Designing a minibinder against holo-[acyl-carrier-protein] synthase

The target is holo-[acyl-carrier-protein] synthase from the Bacteroidota/Chlorobiota group, the enzyme that attaches phosphopantetheine to acyl carrier protein. Its site spans helices and a loop, mixing aromatic and aliphatic side chains with charged ones, particularly arginines.

Target sequence, possibly a single domain: MSSVYGIGVDIEEVQRFEELTGKWGTRFEERMYTKMEIEYCRGKTSPAQHFAARFAAKEAFAKAIGTGWTGAFRWRDVEVRNDDAGKPHFILHNSLEEQFGQLNVHLSLSHTRAYVTAMVVIQNSGE

Starting binder, a helical design of 90 residues: SLEEEIEEEAKELIEEFEKLIEKVLNEKQKKDVLEAVSEVLSIVKSSDLTEEEKKEEYQDVVDKIVDKYPEFENIIFLFFIELFPIYFMR

Structure prediction before any mutation:
Amino acid sequence: MSSVYGIGVDIEEVQRFEELTGKWGTRFEERMYTKMEIEYCRGKTSPAQHFAARFAAKEAFAKAIGTGWTGAFRWRDVEVRNDDAGKPHFILHNSLEEQFGQLNVHLSLSHTRAYVTAMVVIQNSGE
Amino acid sequence: SLEEEIEEEAKELIEEFEKLIEKVLNEKQKKDVLEAVSEVLSIVKSSDLTEEEKKEEYQDVVDKIVDKYPEFENIIFLFFIELFPIYFMR
Repeated sequence: MSSVYGIGVDIEEVQRFEELTGKWGTRFEERMYTKMEIEYCRGKTSPAQHFAARFAAKEAFAKAIGTGWTGAFRWRDVEVRNDDAGKPHFILHNSLEEQFGQLNVHLSLSHTRAYVTAMVVIQNSGE
Repeated sequence: SLEEEIEEEAKELIEEFEKLIEKVLNEKQKKDVLEAVSEVLSIVKSSDLTEEEKKEEYQDVVDKIVDKYPEFENIIFLFFIELFPIYFMR
């Protein structure tokens, strides 16, 4: 049985992202999200909800690794992608991939119109 | 009042941020980052700028300081992301 390395949860207000993203907030978007994430979110009926969900996912990941605030990394190095069935998962880049790419990282997202929540469980590799 | 609630919430966030950067940044980095915070506060309180001009200038200050210390983007940028809605979402 693989041990739990860490757990993180985050909840975000969708309304905050209506102002933080979009045409005037392109620079914020590019610092926080990959091009793939931006394209995905902008293709949705409610882009702000999907941007908020990815932000919440990245925050939950940072909490799960236990050092997220003091380590050097970029927010877009924690990329969220959806498979063909719509299930979200992480792709880790650069130093995060090097540090955590061998672990089993699980992501779950849920939302209402006003809020999104993300839960991350990181398991050590093994049996 | 609403304005008092905004200023108190912003003050609490800024104080938490100051404590964090004290542990992480050296003196020069900390001075530069706190100067950026002061610039943003001046922008949001300006009587000479429209709401859209404030948001644009806010973004410009943030871009400048994050580009100066990209290795601390996770901390510096997060702070300004959390501060933004306090002043621009009501």

All structures and binding effects here are computed predictions rather than laboratory measurements. Each trial mutates the baseline, the best binder so far. Residues belong to the binder unless assigned to the target.

Problem 1. What would you expect Lys55 to Glu with Phe77 to Lys to do to binding?

Solution. They are predicted to weaken it greatly, so the baseline stays. Originally, Lys55 pairs with target Glu19, and Phe77 rests against target Phe28, Arg31 and Met32. The variant has no reliable placement. Both mutations put like charges together, and Lys77 also brings charge into a greasy patch, so either could be responsible.

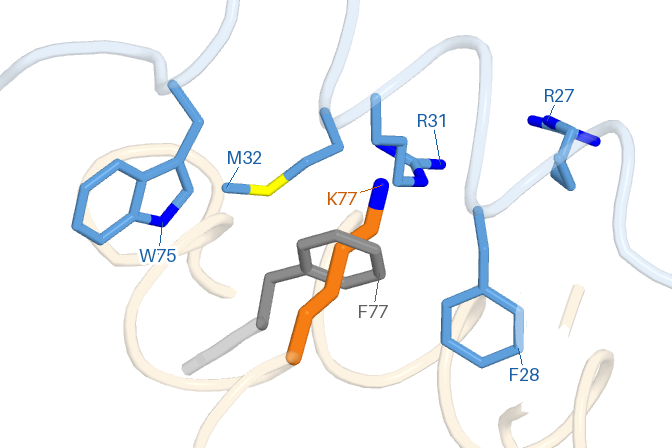
Phe77 to Lys overlaid on the earlier pose, with the old side chain gray, the new orange, and target Phe28, Arg31 and Met32 blue. Only one of the repeated predictions is pictured each time, with dashes for its possible hydrogen bonds; the text counts only contacts that most of the models share.

Problem 2. Is Asp63 to Asn with Phe77 to Ile worth making?

Solution. Probably not; binding is predicted to fall sharply. No dependable pose emerges. Asparagine lacks the charge that pairs Asp63 with target Arg27 and Arg31, while isoleucine, though hydrophobic, may lack the reach of the Phe77 ring.

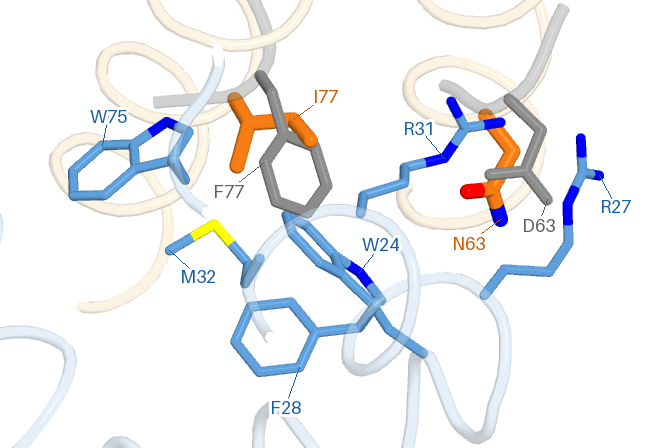
Phe77 to Ile and Asp63 to Asn, with target Arg27, Phe28 and Arg31.

Problem 3. Does the variant with Gln59 to Ile and Phe77 to Glu gain or lose affinity?

Solution. It loses a great deal of predicted affinity. Gln59 originally lies against target Arg27, but the new contacts are uncertain. Burying a carboxylate beside target Phe28 and Met32 is plausibly costly, even with an arginine nearby.

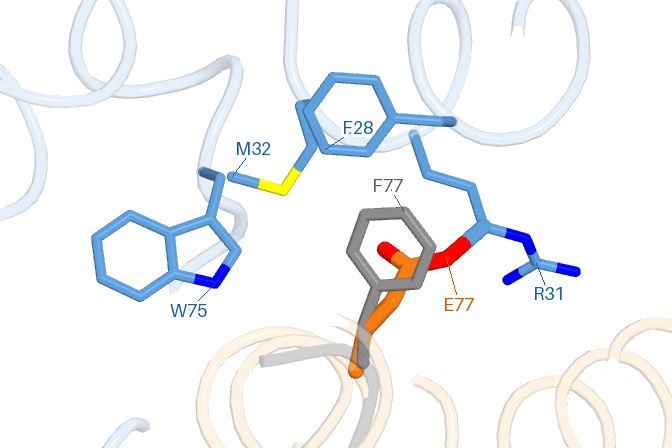
Phe77 to Glu, with target Phe28, Arg31, Met32 and Trp75.

Problem 4. Is binding preserved, improved or reduced following Lys55 to Arg, Gln59 to His and Glu73 to Lys?

Solution. Much reduced, in the prediction, and the binder cannot be placed reliably. Arg55 keeps its predecessor's charge, whereas Lys73 reverses the charge that paired with target Arg76. That reversal is the likeliest cause, though it is not isolated.

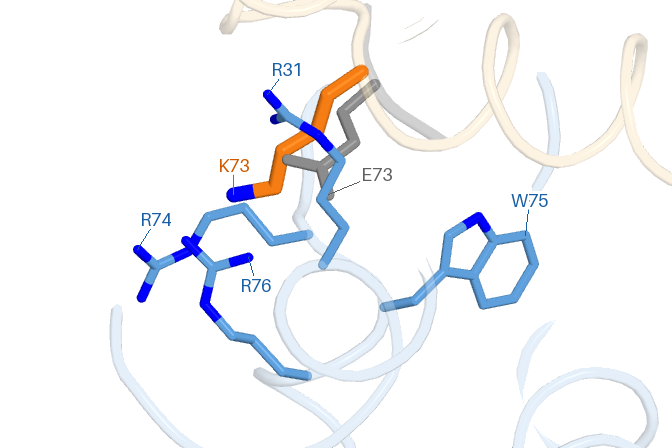
Glu73 to Lys overlaid on the earlier pose, with target Arg31, Arg74 and Arg76.

Problem 5. How would you characterise the impact of Val66 to Ala, Glu71 to Asp and Leu78 to Gly on the bound state?

Solution. The modelled bound state is destabilised. Leu78 nestles against target Trp69 and Trp75, whereas glycine only grazes the former. Ala66 likewise gives up most of valine's contact with target Arg31, while position 71 stays peripheral. Lost packing probably explains the decline.

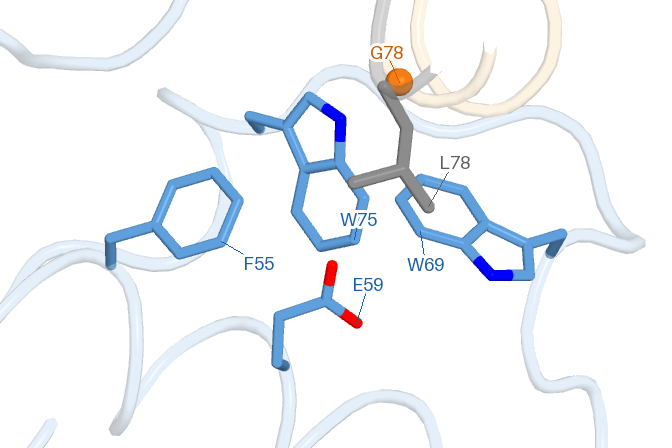
Leu78 to Gly, with target Trp69 and Trp75.

Problem 6. What should Lys55 to Ile, Lys64 to Ala and Asn74 to Gly do to binding, if anything?

Solution. They are predicted to strengthen it greatly, and all enter the baseline. Ile55 leans on target Lys23, replacing lysine's contacts with target Glu19 and Trp24. Position 64 makes no lasting contact either way. Gly74 gives up a hydrogen bond to the target's Gly71 backbone, while neighbouring Glu73 leaves target Arg76 to lie against target Arg31 and hydrogen-bond to the target's Trp75 backbone. Removing the asparagine side chain may let this helix settle better, although the credit cannot be divided.

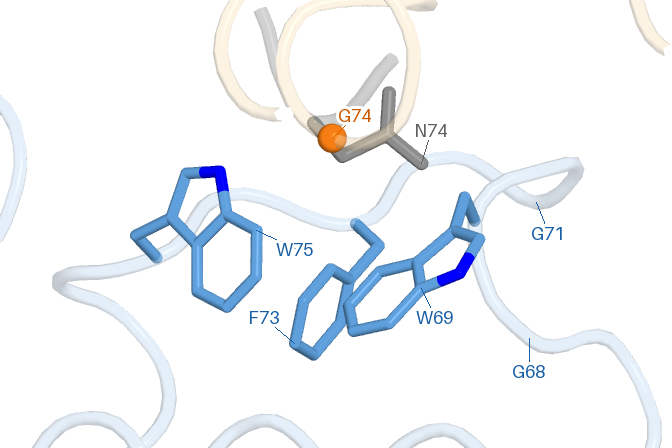
Asn74 to Gly, with target Trp69, Gly71, Phe73 and Trp75.

Problem 7. Consider Glu73 to Asp with Phe80 to His. Worth it?

Solution. Probably not; predicted binding falls. Asp73 keeps the hydrogen bond to the target's Trp75 backbone but loses the salt bridge to target Arg31, perhaps because it is shorter. Position 80 only brushes target Trp24 in either form, and Ile81 loses contact with target Leu20.

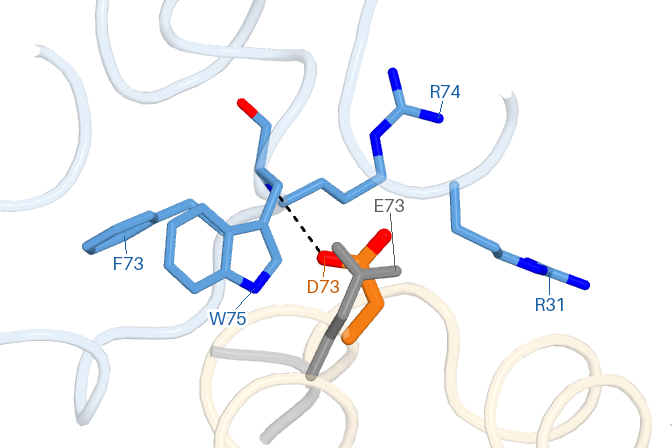
Glu73 to Asp, with target Arg31, Arg74 and Trp75.

Problem 8. Tell me whether Leu78 to Thr with Ile81 to Met gains or loses affinity.

Solution. Neither; predicted affinity is about the same, and the baseline stays. Thr78 still touches target Trp69 and now hydrogen-bonds to target Trp75, but leaves target Phe55. Met81 trades target Leu20 and Trp24 for target Phe55 and Trp75, possibly covering what leucine vacates.

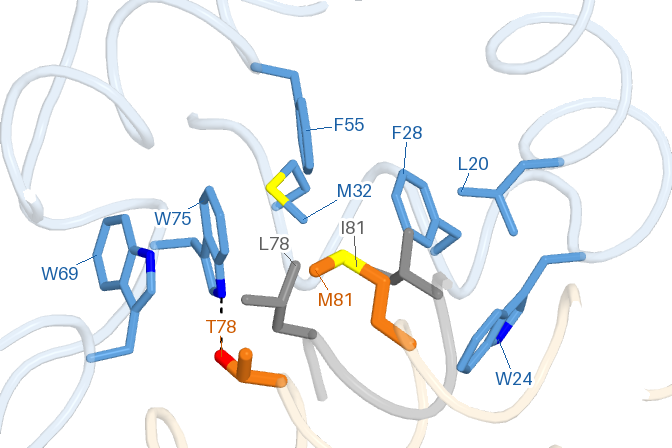
Ile81 to Met and Leu78 to Thr, with target Phe28, Phe55, Trp69 and Trp75.

Problem 9. Following Val66 to Lys and Glu71 to His, is binding preserved, improved or reduced?

Solution. Computed binding is severely reduced, with no trustworthy pose. Val66 sits against target Arg31, where lysine would probably be repelled. Glu71 only skims the target's loop, though losing its negative charge could contribute.

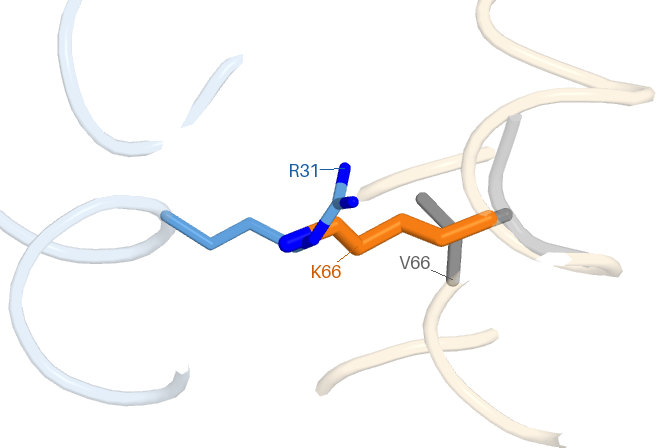
Val66 to Lys overlaid on the earlier pose, with target Arg31.

Problem 10. How do Asp63 to Met and Val66 to Trp affect the bound state?

Solution. It is predicted to be strongly destabilised. Met63 touches target Trp24 and Arg27 but forfeits aspartate's salt bridges to target Arg27 and Arg31. Trp66 still meets target Arg31, while Ile55 loses target Lys23. Added hydrophobic bulk seems a poor substitute for charge pairing here.

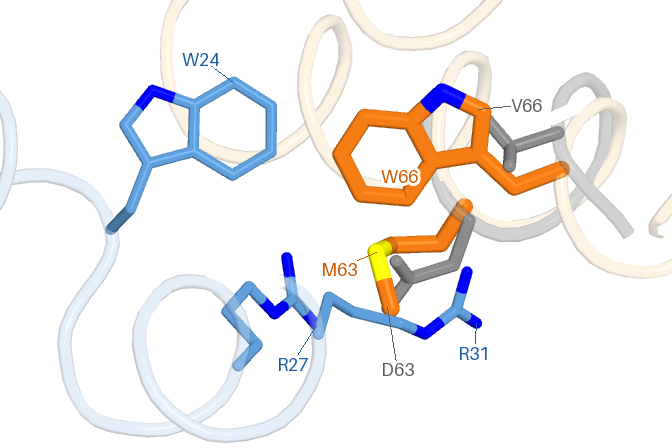
Asp63 to Met and Val66 to Trp, with target Trp24, Arg27 and Arg31.

Problem 11. What would you expect from Val24 to Thr with Glu73 to Asp?

Solution. Much weaker predicted binding, with the binder's position unresolved. Threonine adds a hydroxyl where Val24 rests on target Thr70, and aspartate may again fall short of target Arg31. Their separate costs are unknown.

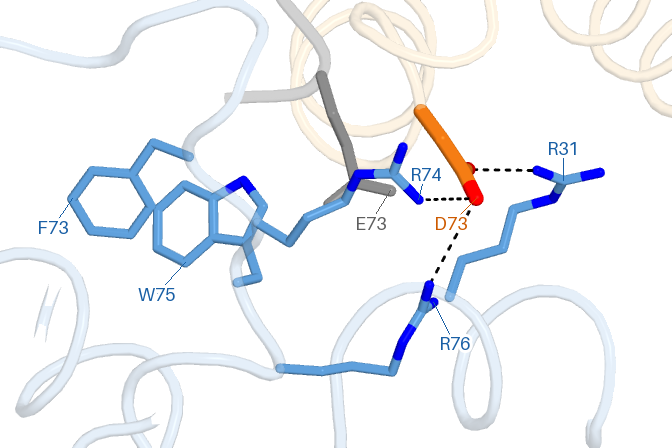
Glu73 to Asp, with target Arg31, Arg74, Trp75 and Arg76.

Problem 12. Is Gly74 to Asn with Leu78 to Asp worthwhile?

Solution. Probably not; a large loss of binding is predicted. The binder shifts, and Asp78 pairs with target Arg74 instead of occupying leucine's place against target Phe55, Trp69 and Trp75. Asn74 scarcely reaches target Arg31. A short acid probably suits that aromatic patch poorly, especially with target Glu59 nearby, and restoring asparagine may add crowding.

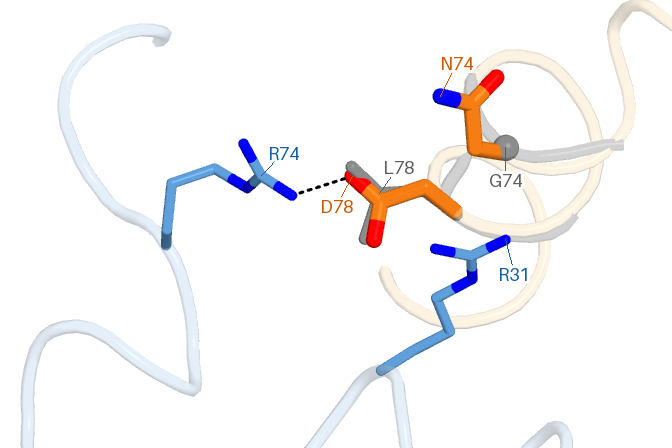
Leu78 to Asp and Gly74 to Asn, with the old binder overlaid on the new pose beside target Arg31 and Arg74.

Problem 13. Does Glu73 to Lys with Glu82 to Asp gain or lose affinity?

Solution. It loses heavily in predicted affinity, and no convincing complex forms. Glu82 has little contact with target Arg16 in this baseline, so suspicion falls mainly on the positive charge introduced beside target Arg31 and Arg74.

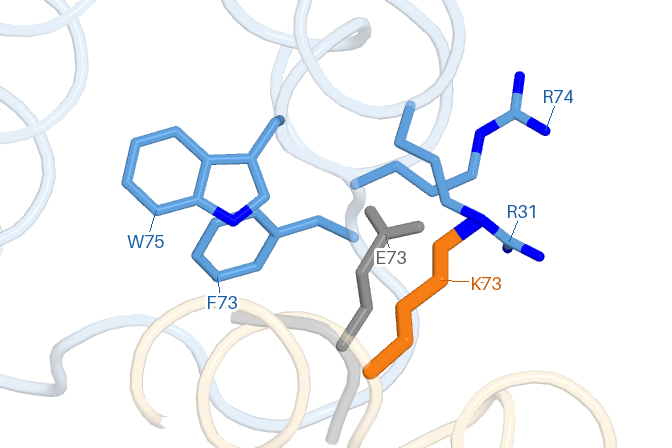
Glu73 to Lys, with target Arg31, Arg74 and Trp75.

Problem 14. Is binding preserved, improved or reduced following Val66 to Leu and Leu78 to Lys?

Solution. Improved, according to the prediction, and both join the baseline. Lys78 retains packing against target Trp69 and Trp75 and adds a salt bridge to target Glu59. Its hydrocarbon stem apparently stands in for leucine while its tip reaches the acid. Leu66 maintains contact with target Arg31 and may also help. The gain comes despite Glu73 losing its hold on target Trp75.

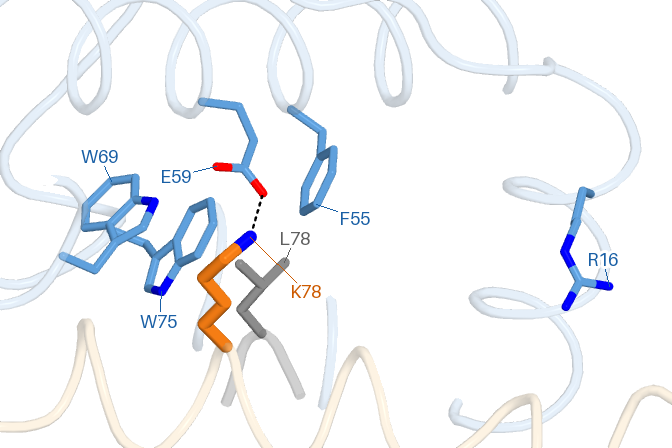
Leu78 to Lys, with target Glu59, Trp69 and Trp75.

Problem 15. What is the impact of Leu66 to Arg, Glu71 to Lys and Phe77 to Ile on the bound state?

Solution. The computed bound state is greatly destabilised. Phe77 contacts target Trp24, Phe28, Arg31, Met32 and Trp75, whereas isoleucine merely grazes target Met32 and Trp75. Arg66 brings positive charge near target Arg31 and Arg76. Lost packing and repulsion probably outweigh Lys71's closer contact with target Ala72.

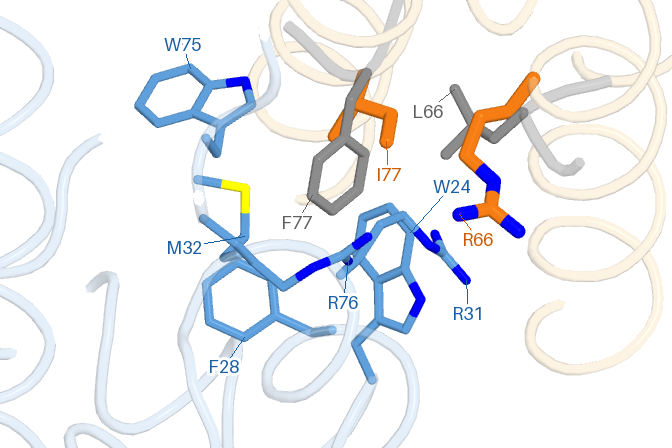
Phe77 to Ile and Leu66 to Arg, with target Phe28, Arg31, Met32 and Arg76.

Problem 16. What would Gln59 to Ser with Pro85 to Glu do to binding strength?

Solution. They are predicted to increase it, and both are carried forward. Ser59 hydrogen-bonds to target Trp24 and stays against target Arg27, though glutamine's hydrogen bonds to that arginine disappear. Glu85 forms a salt bridge with target Arg16, which proline hardly reaches. Replacing proline may also regularise the helix; neither mutation is tested alone.

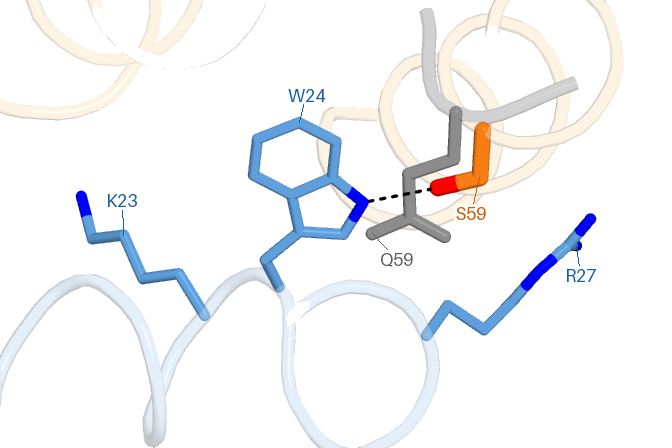
Gln59 to Ser, with target Lys23, Trp24 and Arg27.

Problem 17. Consider Asp63 to Glu with Phe77 to Met. Worth making?

Solution. Not for binding; little change is expected, and the baseline stays. Glu63 keeps the salt bridge to target Arg27 but loses target Arg31, which Glu73 picks up. Met77 retains the ring's partners except target Phe28, suggesting that a long, flexible hydrophobic side chain fits better than branched isoleucine.

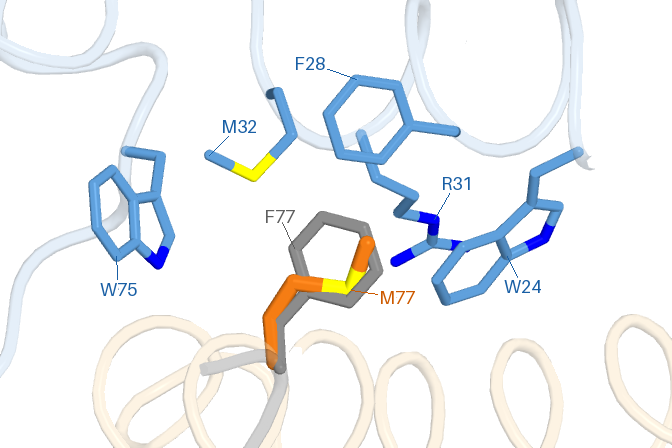
Phe77 to Met, with target Trp24, Phe28, Met32 and Trp75.

Problem 18. Tell me whether Ile75 to Leu with Met89 to Leu gains or loses affinity.

Solution. Neither; computed affinity is essentially unchanged, so they are not kept. Leu75 preserves the backbone hydrogen bond with target Trp69 and the packing against target Trp69 and Thr70. Leu89 stays on target Glu19 and Leu20 while exchanging target Arg16 for Lys23, apparently an even trade.

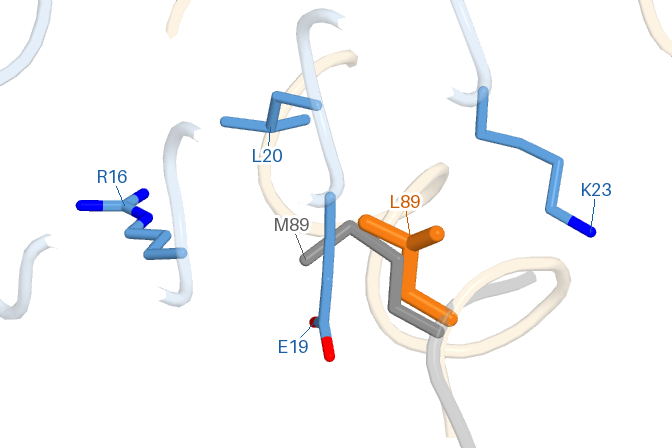
Met89 to Leu, with target Arg16, Glu19, Leu20 and Lys23.

Problem 19. Is binding preserved, improved or reduced following Tyr87 to Met and Met89 to Leu?

Solution. Preserved, in the prediction, and the baseline stands. Position 87 has no sustained target contact in either form, and Leu89 repeats its exchange of partners, consistent with a tolerant edge of the interface.

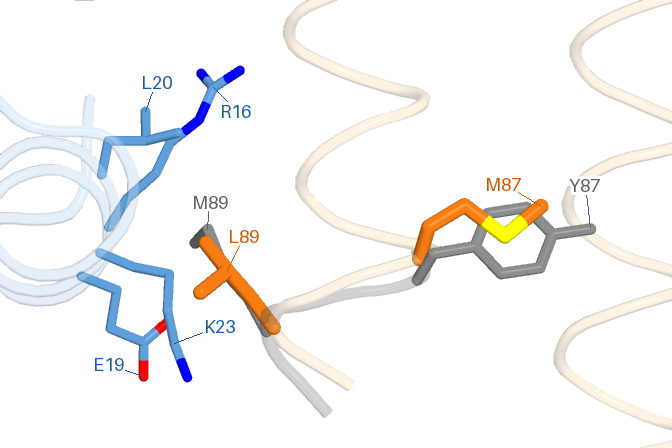
Met89 to Leu and Tyr87 to Met, with target Arg16, Glu19, Leu20 and Lys23.

The best design comes from trial 16 and is predicted to bind far better than the start, with a confidently modelled interface. It carries Lys55 to Ile, Gln59 to Ser, Lys64 to Ala, Val66 to Leu, Asn74 to Gly, Leu78 to Lys and Pro85 to Glu.

Final sequence: SLEEEIEEEAKELIEEFEKLIEKVLNEKQKKDVLEAVSEVLSIVKSSDLTEEEKIEEYSDVVDAILDKYPEFEGIIFKFFIELFEIYFMR

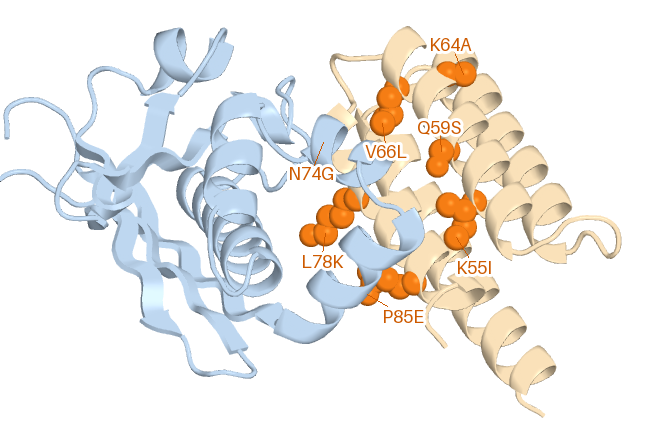
The final complex, with the target pale blue, the binder pale orange and side chains that differ from the start as orange spheres.

The predictions favour a hydrophobic centre, with phenylalanine or methionine at binder position 77 against target Trp24, Met32 and Trp75, supported by Ile81 and Phe84. Around it they favour acids facing the target's arginines: aspartate or glutamate at 63 and glutamate at 73 and 85, alongside Asp60 and Asp67. Lysine suits position 78, where it can lie against tryptophan and reach target Glu59. Ile55, Ser59, Leu66 and Gly74 accompany gains, while positions 75 and 89 tolerate leucine.

The predictions disfavour charge or isoleucine at 77, positive charge at 66 or 73, shortening Glu73, neutralising position 63, and glycine or aspartate at 78. Because every trial combines mutations, each of these preferences remains an inference.